# Side-chain changes in a minibinder against a polymerase beta nucleotidyltransferase domain

A site that mixes exposed hydrocarbon with charged groups poses a chemical problem: a binder must exclude water from the former while leaving the latter solvated or paired. The target here, a polymerase beta nucleotidyltransferase domain-containing protein from the Bacteroidota/Chlorobiota group, presented such a surface across helices, strands and loops.

Target sequence: MLSEATEHRLRNVFTDHPAVRAAYLFGSVAAGRERDRSDLDLGIVVDSDRWEPTDDKVPLITDCMEAAGRDWIDLVVLNGAPLVLQFEAVRPNAPLYGADDFDHGAFISKVVRMYWDFEPHLRRQRKALKERLQEKAHG

Starting minibinder, 89 residues: MNRDETIEEVKKDVKELAMKFPSEEASEEYSKNGGYSMTEVKVLLRALFADADDKDVIEVISEAPNDSTKEAIDELVESVVDKYIELLQ

Predicted structure:
């Protein structure tokens, strides 16, 4: 779990990076299960017209590392990402930052809707994988 | 049971999840943002082992070093497979 002071510093970082529209805390830190080796996982939504990944991503990561006091963070851009990645980023319901006109509820609802349409397929894939592994372990 | 075949099947399942975009147009947008890292692989592996997992498999995923080289990703998949098979015994 992040301290309030760390969350405040991270919000200030995002305010200074105008292409960032929203940021979500996810993974073990969002779940309160962090350990010494736990990564800080941040999912961001960017304005595609302003976001220049080759120029913007490294400075943003660097600023976030400094704000969080960490040697490493994981930053995932959620725009267009695979369904499982988007869902895992929003599932904790831990929005850390949003631009004034960004609607977290609308974004989260869209991701959740798309994921639940996909989830029966994922469940079947997991079941099939487990069955294949069990057969191979006993064969 | 051929361990190498099992590892390749898990890699195939990870790739299939990595290709499940909101739309075909979404995949082009996402590739511009840097593509796949160890973080993404960890999320995909957790999704594959969520219903059938033991906490020990999830712990293997969580403890993997944050190294996005192919070798590190391959080593993680191998460790997950080995741990899962161990738990079936």
């Amino acid at each position: 779990m992040l301290s309030e002071a760390t969350e405040h510093r991270l919000r200030n970082v995002f305010t200074d990076h105008p292409a960032v529209r929203a940021a979500y805390l996810f993974g073990s830190v969002a779940a309160g299960r962090e350990r010494d080796r736990s990564d800080l996982d941040l999912g961001i939504v960017v304005d595609s017209d302003r976001w220049e990944p080759t120029d913007d991503k490294v400075p943003l990561i660097t600023d976030c590392m400094e704000a969080a006091g960490r040697d490493w963070i994981d930053l995932v851009v959620l725009n267009g990402a695979p369904l499982v990645l988007q869902f895992e980023a929003v599932r904790p319901n831990a929005p850390l930052y949003g631009a004034d006109d960004f609607d977290h509820g609308a974004f989260i609802s869209k991701v959740v809707r798309m994921y639940w349409d996909f989830e029966p397929h994922l469940r079947r894939q997991r079941k099939a994988l487990k069955e294949r592994l069990q057969e191979k372990a006993h064969g | 049971m051929n361990r190498d075949e099992t590892i390749e099947e898990v890699k195939k399942d990870v790739k299939e999840l990595a290709m499940k975009f909101p739309s075909e147009e979404a995949s082009e947008e996402y590739s511009k943002n840097g593509g796949y890292s160890m973080t993404e692989v960890k999320v995909l592996l957790r999704a594959l082992f969520a219903d059938a997992d033991d906490k020990d498999v999830i712990e293997v995923i969580s403890e993997a070093p944050n190294d996005s080289t192919k070798e590190a990703i391959d080593e993680l998949v191998e460790s997950v497979v080995d741990k899962y098979i161990e738990l079936l015994q």

All structures and binding effects described here came from computational prediction rather than measurement. Each mutant was built on, and compared with, the current lead, meaning the best design at that point.

## 1. Y30I

The Y30I mutant showed essentially unchanged predicted binding. In binder helix 2, tyrosine had rested against target loop residues G80, A81 and P82, whereas isoleucine made no consistent contact. The ring's packing therefore appeared dispensable, but the starting design remained the current lead.

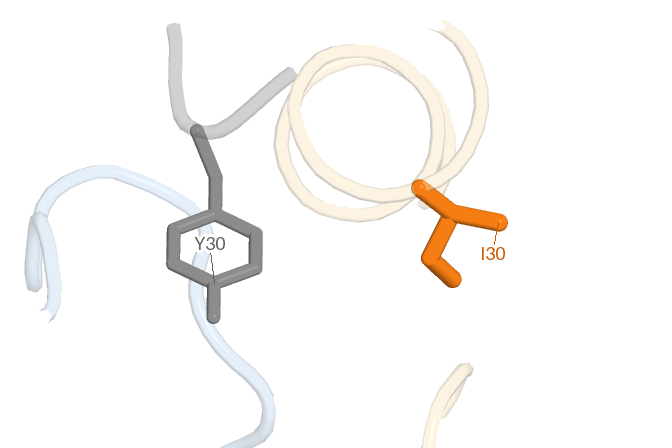
Y30I, with the old binder superposed on the new pose and no target residue near enough to draw; close-ups show old side chains in gray, new ones in orange and target residues in blue. Throughout, dashed lines are the polar contacts of just the one model drawn; the text counts only contacts that most of the models share.

## 2. L17K

With L17K, predicted binding worsened, and leucine was kept. This helix 1 residue had packed against target F118, L122 and Q125. Lysine retained only Q125 and lay near target R132, while binder D13 and L48 lost interactions with Q125. Both reduced hydrophobic packing and repulsion between positive charges plausibly contributed.

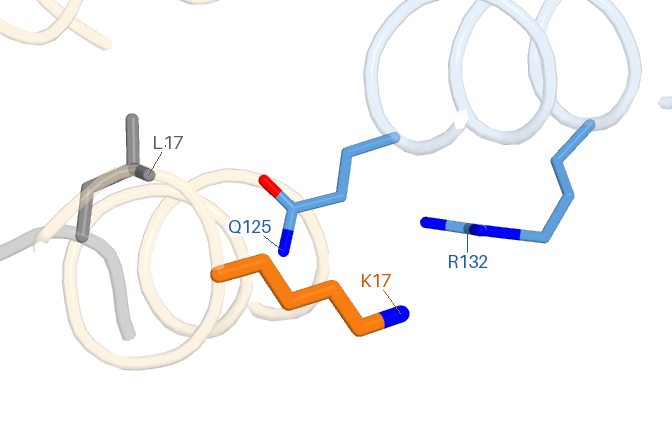
L17K with target Q125 and R132, the old binder superposed on the new pose.

## 3. V43R

Modelled binding after V43R was reduced, so the change was discarded. Valine in helix 3 had fitted against target V84, L85 and E88. Arginine kept L85, reached target F26 and formed salt bridges with target D41 and D74, but binder N66 lost its hydrogen bond to D74. The new ion pairs apparently did not repay the interactions they displaced.

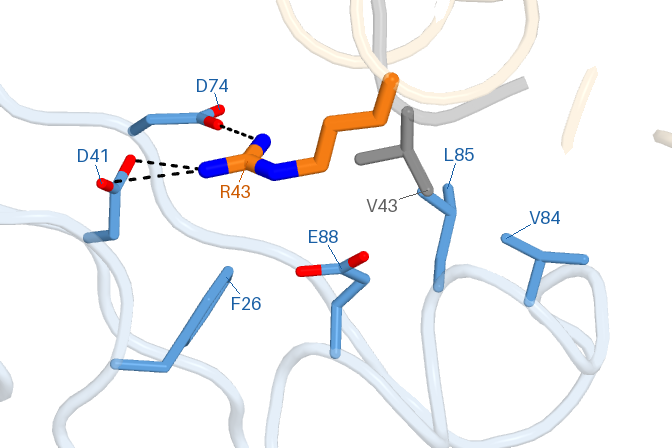
V43R with target F26, D41, D74, V84, L85 and E88.

## 4. E5M

The binder carrying E5M was predicted to bind much like the current lead and was not adopted. Glutamate in helix 1 had only grazed target K136. Methionine packed against target R132 and made a backbone hydrogen bond with K136. Losses nearby may have offset this, including the salt bridge from binder E9 to target R132.

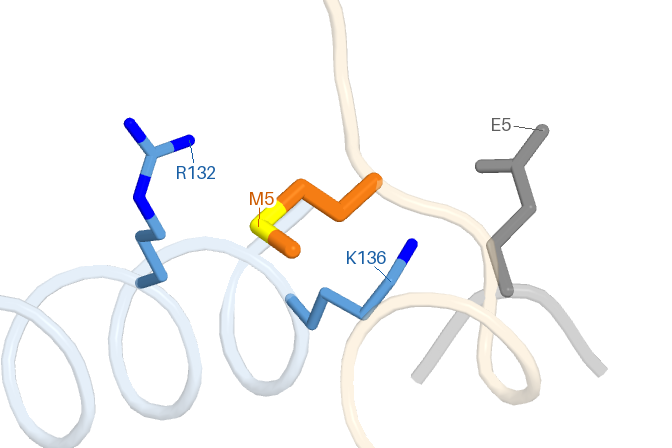
E5M with target R132 and K136, the old binder superposed on the new pose.

## 5. N66D

N66D made predicted binding far weaker, and asparagine was retained. From a binder loop, it had hydrogen-bonded to target D39 and D74 and contacted target W72. The mutant could not be placed reliably on the target, so its contacts were unknown. Replacing an amide donor with a carboxylate probably turned attraction to the two aspartates into repulsion.

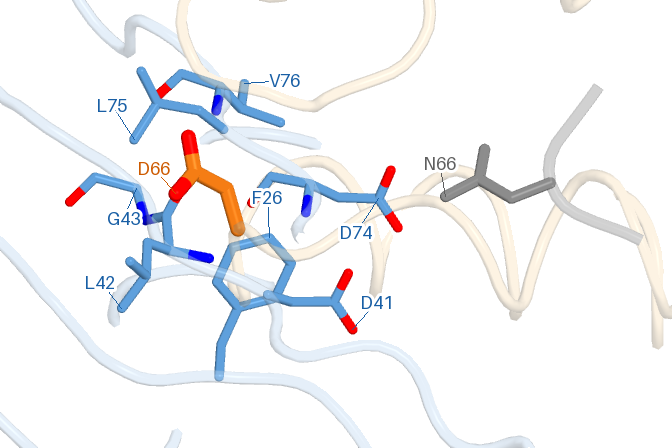
N66D superposed on the earlier design's pose, with target residues including F26, D41, D74 and V76.

## 6. K20Y

The K20Y mutant showed little difference in computed binding and was set aside. Both residues at this loop position contacted target F118 and formed a main-chain hydrogen bond with target L83, and tyrosine added packing against L83. A bond between backbones needs no particular side chain, which may explain the tolerance. Binder N66 also lost its bond to target D74, suggesting that this bond alone was not essential.

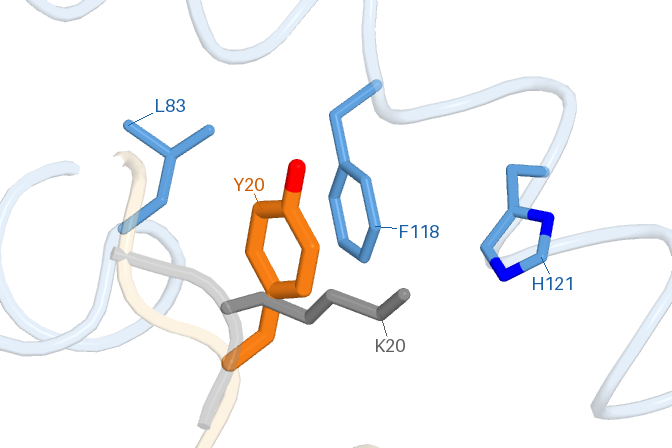
K20Y with target L83, F118 and H121.

## 7. T6M

With T6M, predicted binding improved greatly, and this mutant became the current lead. Threonine in helix 1 had contacted only target L133, whereas methionine also reached K136 and A137. Binder N2 and E5 gained packing against target K136, with E5 adding a salt bridge. The longer, flexible, nonpolar side chain probably covered this face of the target helix better and helped seat the binder's N-terminus.

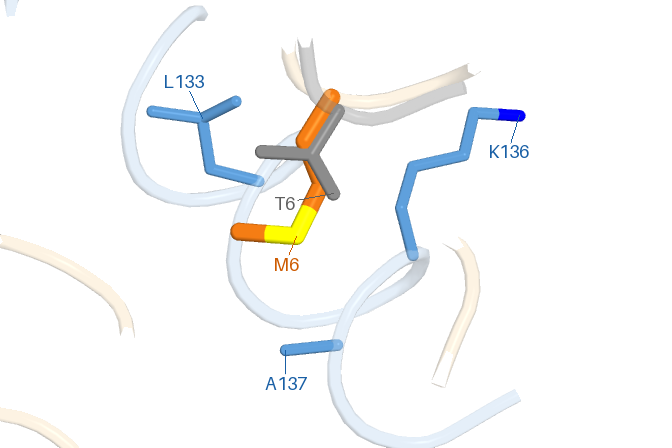
T6M with target L133, K136 and A137.

## 8. S27K

Computed binding after S27K was about that of the T6M lead, which was kept. Serine in helix 2 had made no persistent contact, and lysine merely brushed target G80. The position seemed too peripheral for the added charge to matter.

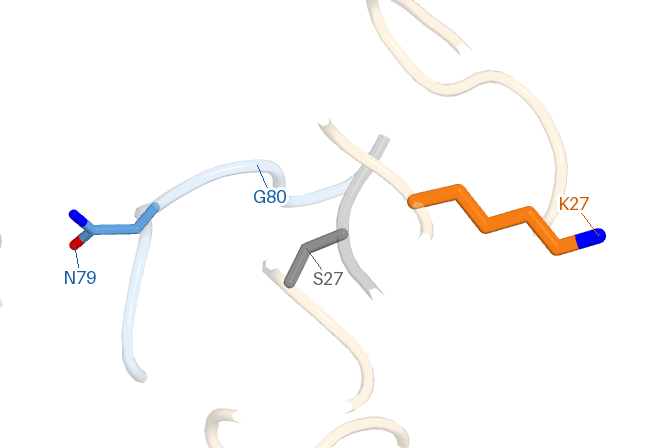
S27K with target N79 and G80.

## 9. L17Y

The binder carrying L17Y was predicted to bind far more loosely and was rejected. In the current lead, leucine contacted target V84, F118 and L122. Tyrosine lay against target H121 and Q125 instead, and binder D13 lost its backbone hydrogen bond with Q125. The rigid, hydroxyl-bearing ring apparently could not occupy the hydrophobic space that suited leucine.

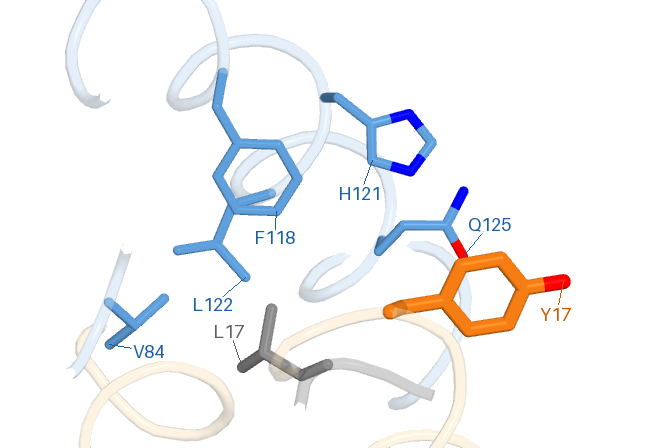
L17Y with target V84, F118, H121, L122 and Q125.

## 10. L17S

L17S made modelled binding weaker, so leucine again stayed. Serine hydrogen-bonded to target Q125 but gave up target V84, F118 and L122. Lysine, tyrosine and serine had thus all lost F118 and L122, suggesting that this position depended on a nonpolar side chain of suitable size and shape.

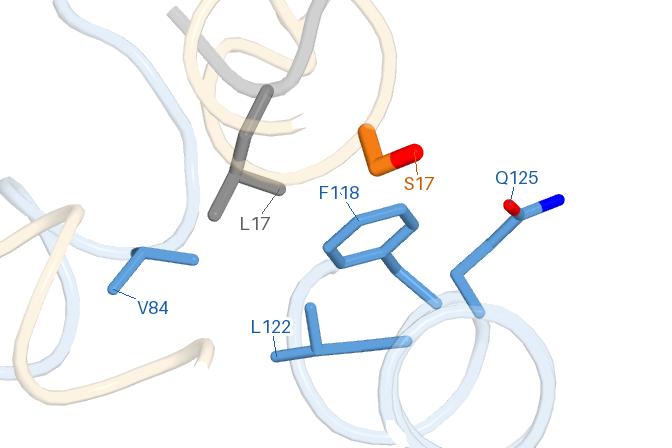
L17S with target V84, F118, L122 and Q125.

## 11. T39N

The T39N mutant showed similar predicted binding and was not carried forward. Threonine in helix 3 had packed against target F26, D74 and V76 and hydrogen-bonded to D74. Asparagine still touched D74 but bonded to target D41. Either neutral hydrogen-bond donor seemed adequate beside these acids.

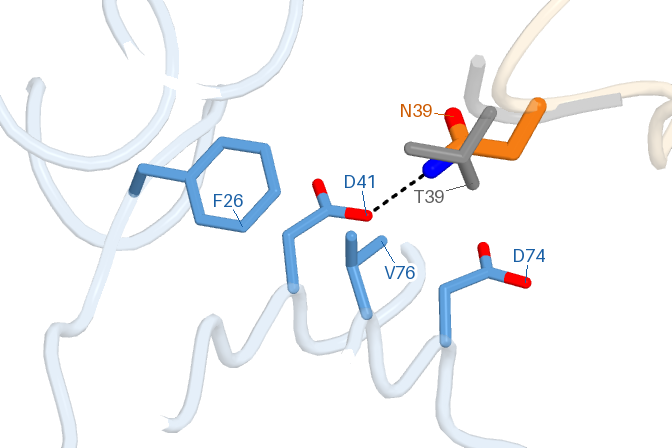
T39N with target F26, D41, D74 and V76.

## 12. E16A

With E16A, computed binding stayed about where it was, and the current lead stood. Both glutamate and alanine at this helix 1 position only skimmed target Q125, consistent with a carboxylate that contributed little.

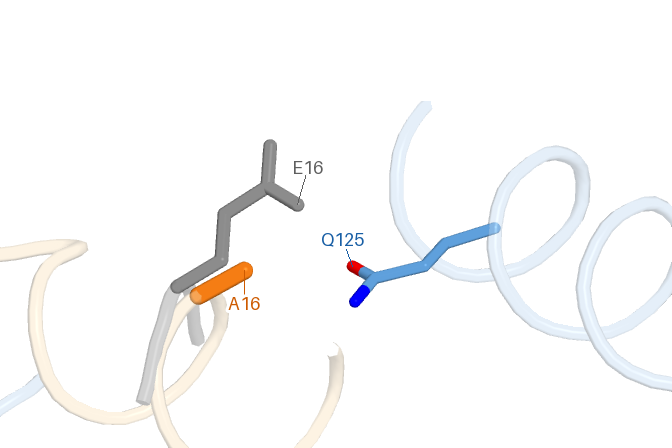
E16A with target Q125.

## 13. D54W

Predicted binding after D54W was roughly unchanged, and aspartate was kept. This binder loop residue exchanged a salt bridge with target K130 for packing against the same lysine. An indole can lie along lysine's methylene groups, which may have compensated for the lost ion pair.

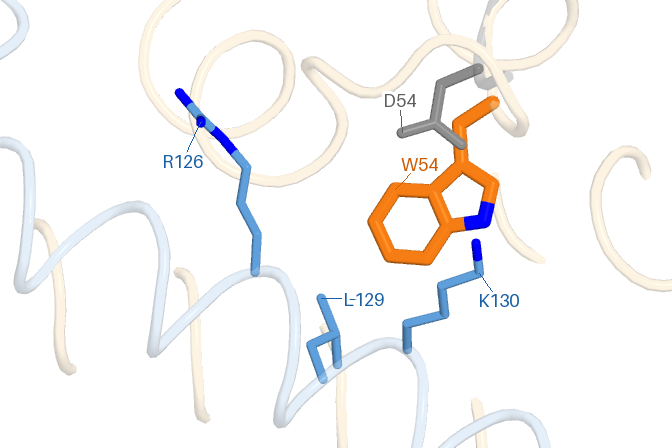
D54W with target R126, L129 and K130.

## 14. A47I

The binder carrying A47I was expected to bind more loosely and was dropped. Alanine in helix 3 had touched target L122 and made a backbone hydrogen bond with target R126. Isoleucine added target V84 and E88 but lost that bond, and binder V43 lost contact with V84. The extra bulk probably disturbed the seating of the helix.

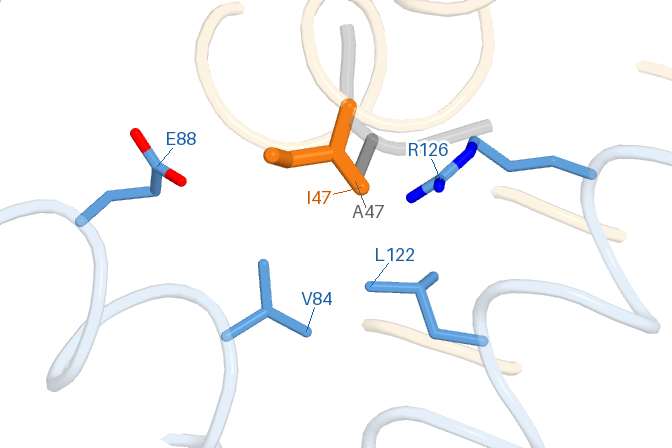
A47I with target V84, E88, L122 and R126.

## 15. D13S

D13S made predicted binding weaker and was not retained. This helix 1 position kept its backbone hydrogen bond with target Q125 and its packing against target L129, but its salt bridge to target R132 became a simple hydrogen bond. Charge pairing appeared to matter here, and new contacts between binder E16 and target Q125 did not make up the difference.

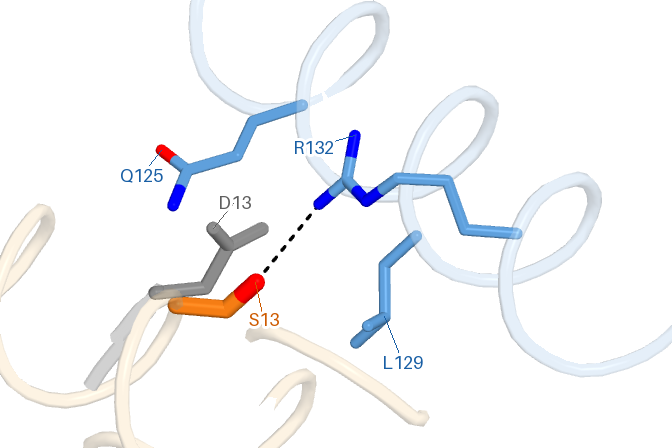
D13S with target Q125, L129 and R132.

## 16. S23D

The S23D mutant showed no clear shift in modelled binding, leaving the current lead in place. Neither residue at this loop position engaged the target consistently. Unlike at binder position 66, the new carboxylate presumably had no target acids close enough to repel it.

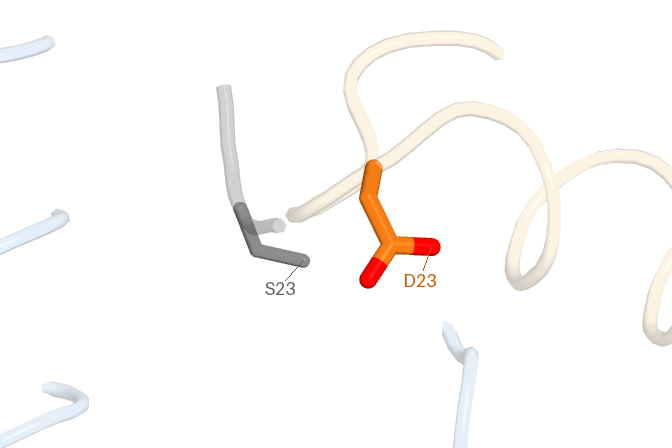
S23D, with the old binder superposed on the new pose and no target residue near enough to draw.

## 17. F21W

With F21W, predicted binding stayed about level, and phenylalanine was kept. This binder loop residue had covered target G80, A81 and P82, whereas tryptophan contacted target F118 instead. One patch of aromatic packing seemed to substitute for another.

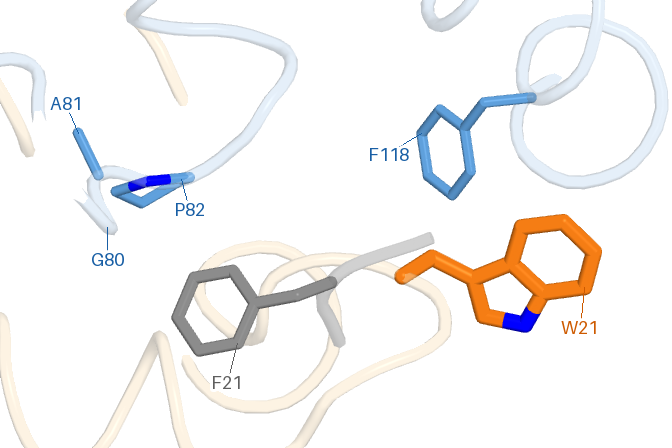
F21W with target G80, A81, P82 and F118.

## 18. L44H

Computed binding after L44H was improved, and this mutant became the current lead. Leucine in helix 3 had scarcely reached target V84, while histidine packed against both P82 and V84. Elsewhere, binder F49 gained contact with target K130, and binder F21 lost target G80. No hydrogen bond from histidine to the target appeared, so the benefit may have come from the fit of its flat ring.

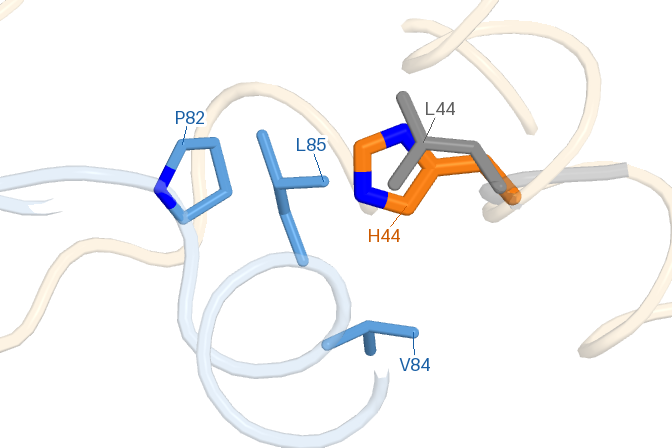
L44H with target P82, V84 and L85.

## Final design

The best design overall was T6M/L44H. It had a confidently modelled interface and was predicted to bind far better than the starting design.

Final sequence: MNRDEMIEEVKKDVKELAMKFPSEEASEEYSKNGGYSMTEVKVHLRALFADADDKDVIEVISEAPNDSTKEAIDELVESVVDKYIELLQ

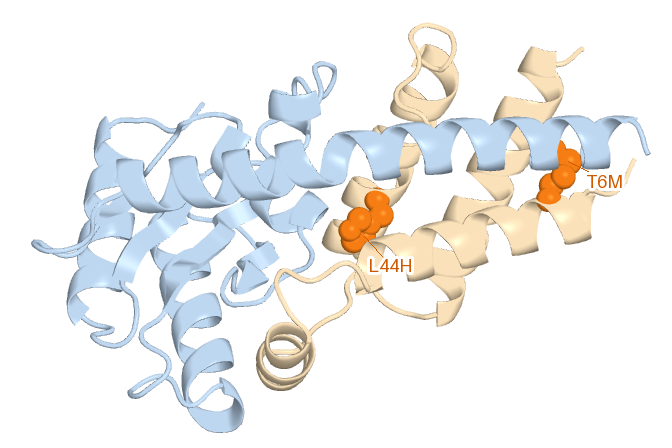
The final complex, with the target in pale blue, the binder in pale orange and the T6M/L44H side chains as orange spheres.

## What the target wanted from a binder

Along binder helix 1, the predictions favored a long nonpolar methionine at position 6 against target L133, K136 and A137, an acid at 13 to pair with target R132, and leucine at 17 against target F118 and L122. In helix 3, they favored compact valine at 43 and small alanine at 47, with histidine at 44 against target P82 and V84. Beside the target's aspartates, they favored a neutral donor, asparagine, at binder position 66, and accepted either threonine or asparagine at 39.

The predictions argued most strongly against a negative charge at binder position 66 and tyrosine at 17. They also disfavored lysine or serine at 17, loss of the charge at 13, arginine at 43 and isoleucine at 47, even though the last two reached additional target residues. The changes tried at binder positions 5, 16, 20, 21, 23, 27, 30 and 54 were individually about neutral. Overall, the predictions favored added packing that preserved the central hydrophobic contacts and respected the target's charges.